Designing a minibinder against an Ophiocordyceps Rieske domain protein

The surface this binder covered was a stretch of strands and loops on a Rieske domain-containing protein from Ophiocordyceps, with hydrophobic side chains flanked by charged ones. The 80-residue minibinder lay across it with its second and third helices. All structures and binding outcomes here were computed, with no experiment behind them.

The target: MNSTNNYIEPTQQMTSRTDWFCVGKASTFENLASSNRSGTETTLAGQCKAFLIPQEGQEATECTGGSVHNQVIVFAYKGRIHAMDHSCPHSSYPLSRGTVFDIEDFGVVLSAGLTCAKHGWSFDLFSGRGDRGNYRLGLWDVDLRGDEGADKEVWVKRRKAP

The starting binder: MSARERFRRIKREFDRKVEELAASPEDAEKFKKEFRRAYRRILETHKDDEEREAALRKLSRNMLKEARKRRLRKLLFGEN

The predicted pose of the binder on its target:
Amino acid sequence: MNSTNNYIEPTQQMTSRTDWFCVGKASTFENLASSNRSGTETTLAGQCKAFLIPQEGQEATECTGGSVHNQVIVFAYKGRIHAMDHSCPHSSYPLSRGTVFDIEDFGVVLSAGLTCAKHGWSFDLFSGRGDRGNYRLGLWDVDLRGDEGADKEVWVKRRKAP
Amino acid sequence: MSARERFRRIKREFDRKVEELAASPEDAEKFKKEFRRAYRRILETHKDDEEREAALRKLSRNMLKEARKRRLRKLLFGEN
């Protein structure tokens, strides 16, 4: 009997996991970024990976579809790995369909941004601050782990709201 | 010299030069405020001190050019 001793699968309880989990090797994300780089703006389509947020004690599972509400996206941009909620905080549209760009003033790069493809709202990749309304990008902390010179592991953790 | 000391030196030299080049003390203070804001962002967003220093030096150079440009435009057009 398939139902008798089955417990609820961890994925039914989409918890706010608060510890670190690994999403892969830095080279994986760097290689994705380098294959499609262009000008001052970069589309994330084909350049990021999405992960279902695992229950505690489980490994992250890469997603290729489904609801974005319980997913984190990870990508490399200009030598730094970023992680954030897959769902746009304004519209819930997949941020993996957006574009990333430098934010400049006086000809100097000061930060980087992400524009959601749905309504064109933009968010700062370091602060999460949006350019419209009171919406913030759901940022995740990134930690690169491994020996100097080695291909490091990418670990992510949900960042607590201020 | 530490990177922190080099960054502080860049800021001090910017403050001194912008007072000399800007159209007025008020304009100099505006540029100093903008430099401080961008300085903080560069420290936050750049990976290492080499990149930070390069960005700070470029910022200083470009903001001083802008301050001088606004001063010269005031001469040409009377106000801007």
């Amino acid at each position: 009997m398939n139902s008798t001793n089955n417990y609820i699968e961890p994925t039914q309880q989409m918890t706010s996991r608060t510890d670190w989990f690994c999403v892969g090797k830095a080279s994986t994300f760097e290689n994705l970024a380098s294959s499609n780089r262009s000008g001052t703006e970069t589309t994330l389509a084909g350049q990021c990976k999405a992960f279902l947020i695992p229950q505690e004690g489980q490994e992250a599972t890469e997603c290729t579809g489904g609801s974005v509400h319980n997913q984190v996206i990870v990508f490399a941009y200009k030598g730094r790995i970023h992680a954030m909620d897959h769902s746009c905080p304004h519209s819930s549209y997949p941020l993996s369909r957006g574009t990333v760009f430098d934010i400049e003033d006086f000809g100097v790069v000061l930060s980087a941004g992400l524009t959601c493809a749905k309504h064109g709202w933009s968010f700062d990749l370091f602060s999460g601050r949006g350019d419209r309304g009171n919406y913030r990008l759901g940022l995740w902390d990134v930690d690169l782990r491994g020996d100097e010179g080695a291909d490091k592991e990418v670990w992510v953790k949900r960042r607590k709201a201020p | 010299m530490s990177a922190r000391e080099r960054f502080r030196r860049i800021k001090r030299e910017f403050d001194r030069k912008v007072e000399e080049l800007a159209a007025s003390p008020e304009d100099a203070e505006k540029f100093k405020k903008e430099f401080r804001r961008a300085y903080r962002r560069i420290l936050e967003t750049h990976k290492d001190d080499e990149e930070r220093e390069a960005a700070l030096r470029k910022l200083s150079r470009n903001m001083l050019k802008e301050a001088r440009k606004r001063r010269l435009r005031k001469l040409l057009f009377g106000e801007n």

Helix 2 covered the target's L110, S111 and F126, while helix 3 gathered around its F106 and V108. Each candidate was compared with the baseline, the best design so far, and its mutations were kept only if it came out ahead.

The first candidate was I42->L/K58->R/E66->T. Binder I42 had rested on target L110, K58 had touched V108 and hydrogen-bonded to the G107 backbone, and E66 had lain against F106. The predicted interface was far worse than the baseline's. The binder had no reliable placement, and with three contacts altered together, none could be singled out.

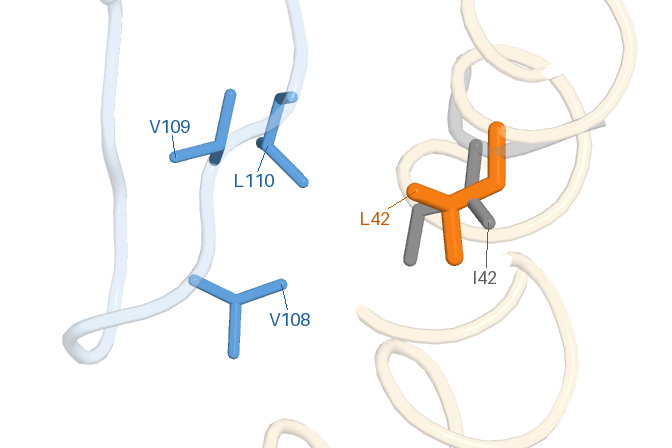
I42->L overlaid on the earlier pose near V108, V109 and L110, with the old side chain gray, the new one orange and target residues blue. These views use one predicted model apiece and draw its polar contacts as dashes; the description keeps to bonds found in a majority of the models.

Next came R41->Y/K47->E/L59->F. R41 had formed a salt bridge with target D124 and a hydrogen bond with S111, K47 had grazed G79 and R80, and L59 had sat against F106 and V108. The target was predicted to find this a much looser partner. No convincing complex emerged, though the bulkier phenylalanine may have crowded helix 3's contact.

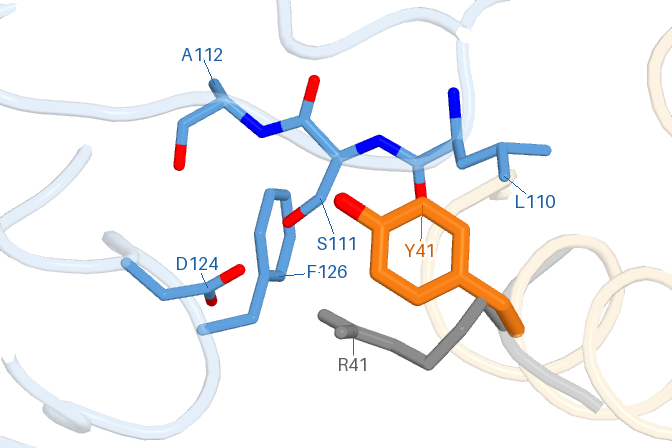
R41->Y overlaid on the earlier pose, beside target L110, S111, D124 and F126.

K17->L/T45->S/K47->Y changed a helix 1 residue with no steady contact, the peripheral K47, and the well-connected T45. That threonine had hydrogen-bonded to target R80 and L110 and nestled among L110, S111 and F126. Predicted affinity fell sharply. Serine keeps the hydroxyl and loses a methyl group, but the pose was too uncertain to show whether that mattered.

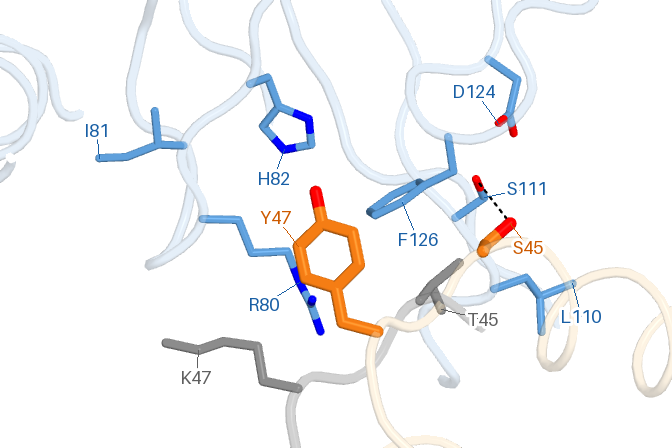
T45->S and K47->Y, with target R80, L110, S111 and F126.

In I42->M/E44->L/K58->R, the original residues had touched target L110, the edge of F126, and G107 and V108, respectively. The modelled interface was much poorer, with no settled pose. This candidate and the first both altered I42 and K58, suggesting that at least one was sensitive to shape.

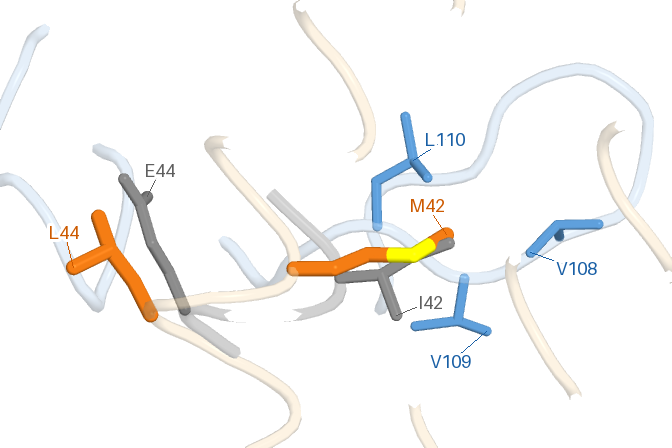
I42->M and E44->L, with target V108, V109 and L110.

R41->Y/T45->A/H46->R replaced the arginine paired with target D124, the hydrogen-bonding threonine, and a loop histidine that had only brushed R80 and V109. This was predicted to be a tighter partner, and it became the baseline. Y41 lay on target L110 and S111, A45 fitted against S111 and F126, and R46 hydrogen-bonded to the backbone of V109 and L110. Elsewhere, binder F31 reached F106, E44 paired with R129 and R40 came near that same positive charge, while K58 lost its hydrogen bond. New packing and backbone bonds apparently outweighed the lost polar contacts, although no single mutation could take the credit.

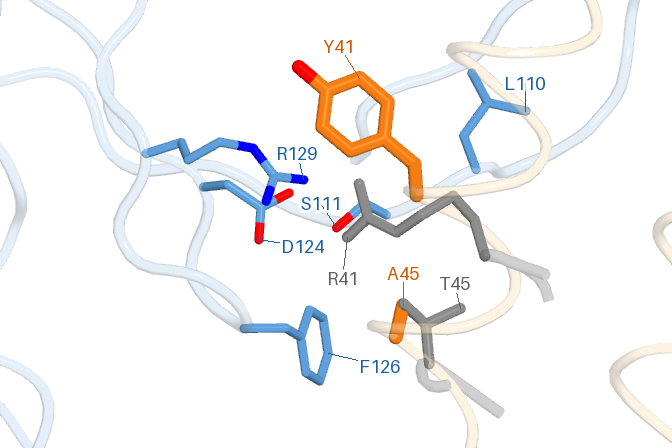
T45->A and R41->Y, with target L110, S111, D124, F126 and R129.

E34->K/K69->R followed. E34 had skimmed target F106 and, in the starting design, sat near the like-charged D105; K69 had no lasting contact. Computed affinity rose greatly, and both mutations were kept. K34 formed a salt bridge with D105 and leaned on F106, though binder N62 stopped packing on that ring. Since R69 made no steady contact either, the charge reversal was the likelier cause.

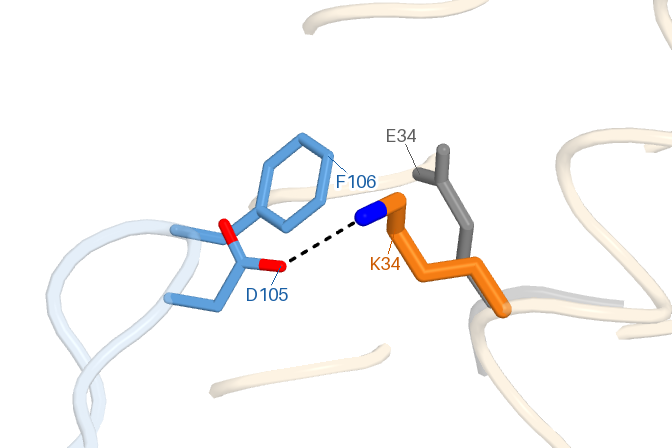
E34->K beside target D105 and F106.

E44->D/R61->E/N80->D shortened the glutamate paired with target R129 and changed two binder residues away from the interface. The predicted interface was about equal to the baseline's, so nothing was kept. D44 touched target S127 and lost the salt bridge, which suggested that this pairing was dispensable.

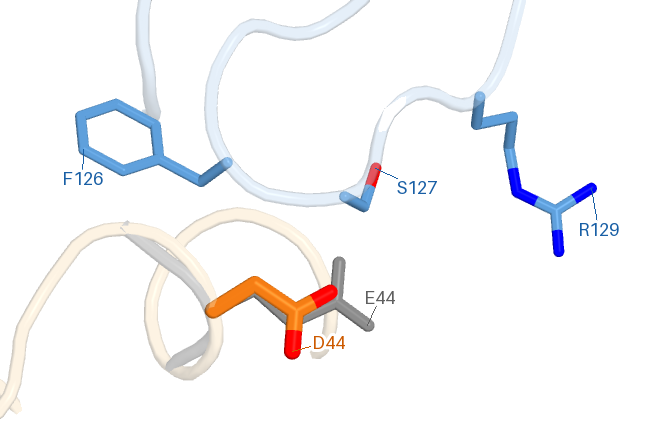
E44->D, with target F126, S127 and R129.

E26->R/E44->D combined the same shortening of R129's partner with a charge reversal at a position lacking target contacts. The target was expected to find it an essentially unchanged partner, and the baseline stayed. R26 remained uninvolved and D44 only grazed target F126 and S127, again at little apparent cost.

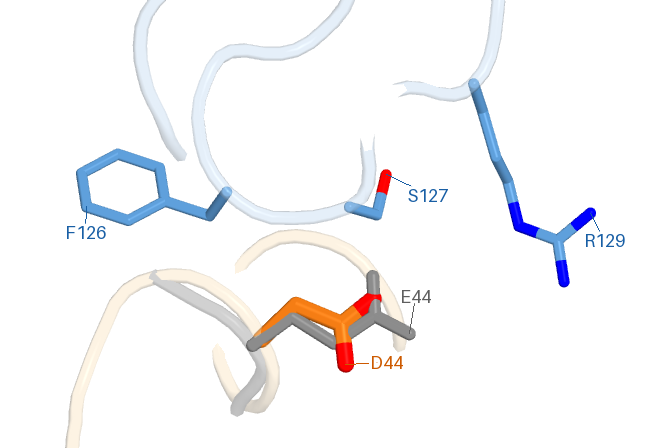
E44->D near target F126, S127 and R129.

R40->G/E44->D/A54->E altered both binder residues touching target R129, along with an alanine off the interface. Predicted affinity dropped steeply. Neither G40 nor E54 held a contact, and D44 merely brushed F126 and S127. Because aspartate had been tolerated twice, suspicion fell on the other two mutations; glycine removed the packing on R129 and may have weakened helix 2.

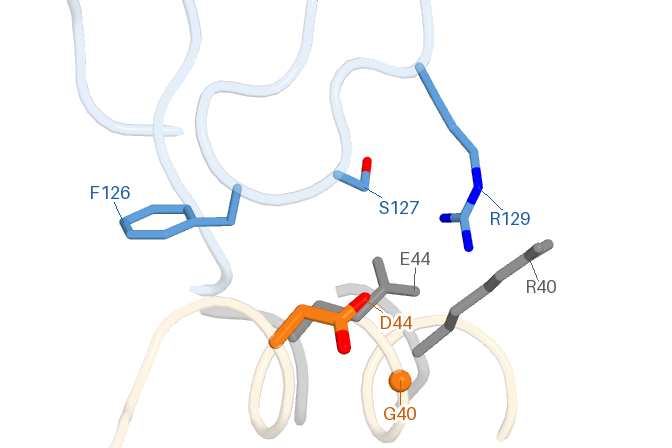
E44->D and R40->G, with target F126, S127 and R129.

R40->A/I42->V/L59->I changed the residues lying on target R129, on L110, and on F106 and V108, respectively. The modelled interface was worse than the baseline's. A40 lost its contact, V42 still met L110, I59 added D105 and L110 to its neighbours, and binder Y41 reached I103. Those additions evidently did not compensate, perhaps because the smaller residues at 40 and 42 packed less well.

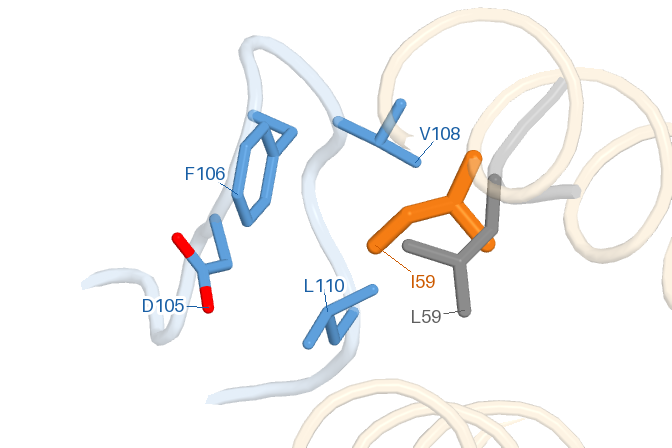
L59->I among target D105, F106, V108 and L110.

K34->H/E44->R replaced the binder's salt-bridge partners for target D105 and R129. The prediction was a far looser partner. H34 kept a hydrogen bond to D105 and stayed on F106, while R44 turned to D124, S111 and F126. Binder F31 and R40 lost their contacts. Histidine is mostly uncharged at neutral pH, so it probably stood in poorly for lysine, and the new salt bridge to D124 did not rescue the design.

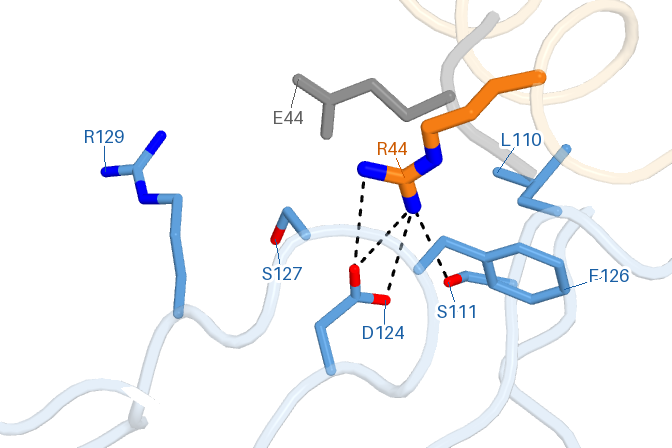
E44->R, with target S111, D124, F126 and R129.

Y41->F/I42->P/R46->Y touched the middle of the interface, where Y41 had covered target L110, S111 and D124, I42 had met L110, and R46 had bonded to the backbone. Computed affinity fell a long way, and no dependable pose remained. Proline disrupts helices, making it a plausible culprit, though arginine's hydrogen-bond donors went too.

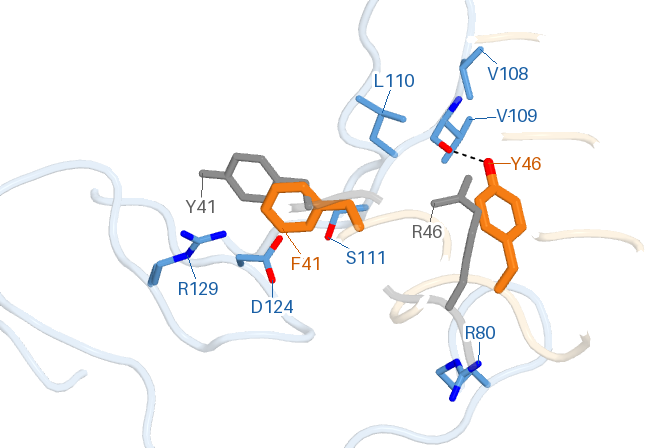
Y41->F and R46->Y overlaid on the earlier pose, with target V109, L110, S111 and D124.

R40->W/E44->F/R46->S swapped out both contacts with target R129 and the arginine bonded to V109 and L110. The predicted interface was far worse. F44 found target F126, but W40 and S46 held on to nothing, and binder A45 slipped off S111. Helix 3 gained some packing, yet serine was probably too short to replace arginine's backbone bonds.

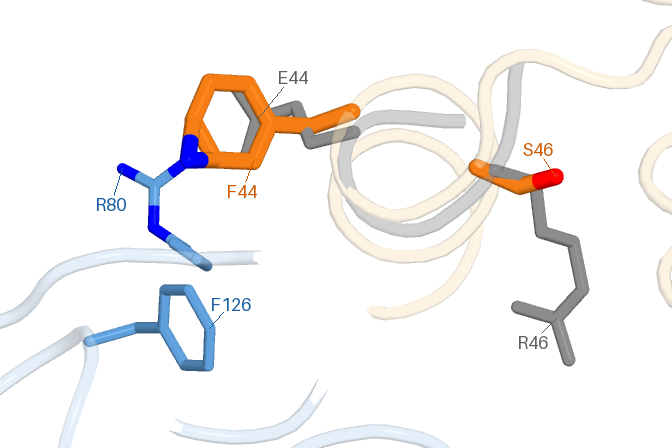
E44->F and R46->S near target R80 and F126, with the old binder overlaid on the new pose.

F7->I/Y39->K/E44->D changed two residues without steady target contacts, plus the glutamate paired with R129. The target was predicted to find this a tighter partner, and all three mutations entered the baseline. This time D44 both touched S127 and kept the R129 salt bridge, while binder Y41 reached I103 and N62 settled back on F106. Aspartate had brought no gain before, so I7 or K39 may have helped indirectly, in a way their contacts did not reveal.

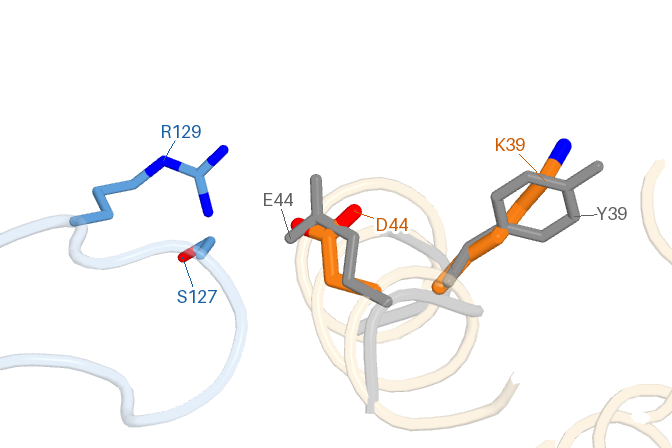
E44->D and Y39->K, with target S127 and R129.

I42->Q/R46->I/E66->W replaced the residues meeting target L110, the V109 and L110 backbone, and F106. Predicted affinity fell heavily, leaving no trustworthy pose. A polar group against leucine and a side chain unable to donate hydrogen bonds at 46 were both plausible causes.

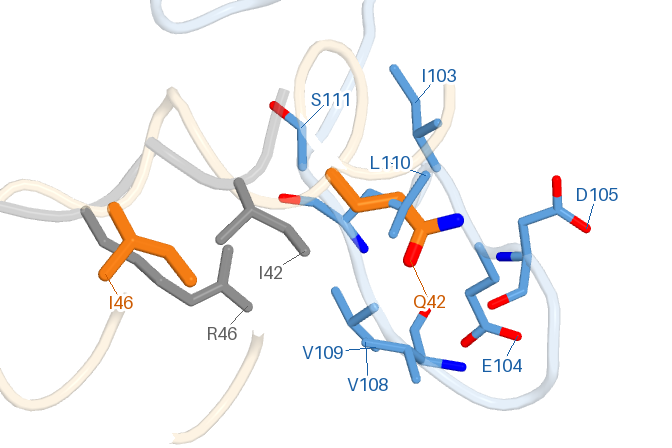
I42->Q and R46->I overlaid on the earlier pose, with target V108, V109, L110 and S111.

K34->I/K58->R changed the lysine that had engaged target D105 and F106, and the one resting on V108. The modelled interface was much worse than the baseline's. I34 still touched F106 and R58 still touched V108, but the salt bridge vanished, as did binder Y41's contact with I103. This again pointed to the charge at 34, although R58 could have contributed.

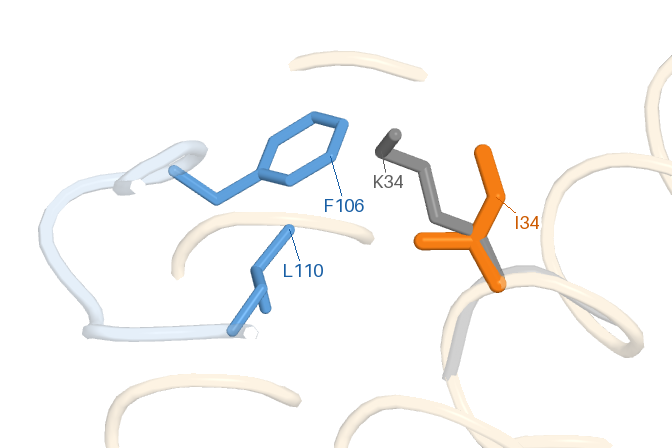
K34->I near target F106 and L110, with the old binder overlaid on the new pose.

R40->E/A45->S altered the arginine lying on target R129 and the alanine against S111 and F126. The result was a looser predicted partner. S45 recovered the starting threonine's hydrogen bonds to target R80 and L110, but E40 formed no salt bridge with R129, and binder Y41 left I103. R40's packing may have been worth more than its charge repulsion cost.

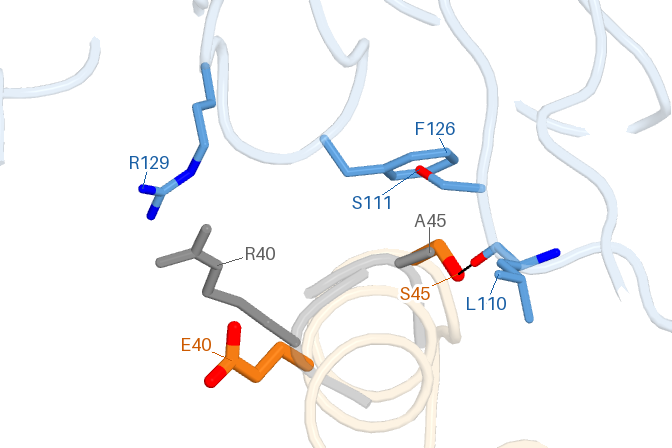
A45->S and R40->E, with target L110, S111, F126 and R129.

A38->V/A45->V/E66->Y enlarged two alanines, one on target L110 and one on S111 and F126, along with the glutamate on F106. Computed affinity dropped sharply, and the binder had no clear placement. Branched valines may have been too bulky where helix 2 lay close to the target.

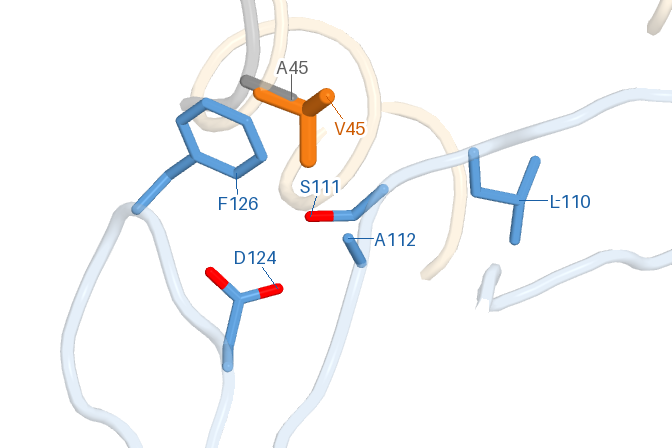
A45->V overlaid on the earlier pose, beside target L110, S111, D124 and F126.

The best design carried F7->I/E34->K/Y39->K/R41->Y/E44->D/T45->A/H46->R/K69->R. Its modelled interface was confident and far better than the starting one.

The final binder: MSARERIRRIKREFDRKVEELAASPEDAEKFKKKFRRAKRYILDARKDDEEREAALRKLSRNMLKEARRRRLRKLLFGEN

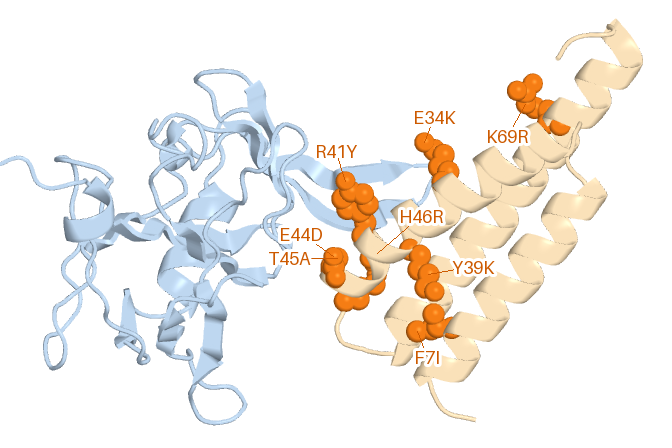
The final complex, with the target pale blue, the binder pale orange and side chains that differ from the start as orange spheres.

For this target, the predictions favored covering two hydrophobic spots: F106 and V108 with binder F31, K58, L59, N62, M63 and E66, and L110 with A38, Y41 and I42. Around them, they favored lysine at binder position 34 for target D105, a small alanine at 45 against S111 and F126, and arginine at 46 to reach the exposed backbone. Near target R129, either acid served at 44, and arginine was best left at 40 despite the like charge.

The predictions argued against removing the positive charge at 34, enlarging the alanines, lengthening K58 to arginine, or replacing R40, I42 or R46. Those mutations always came in groups, so each warning remains an inference about what this surface prefers.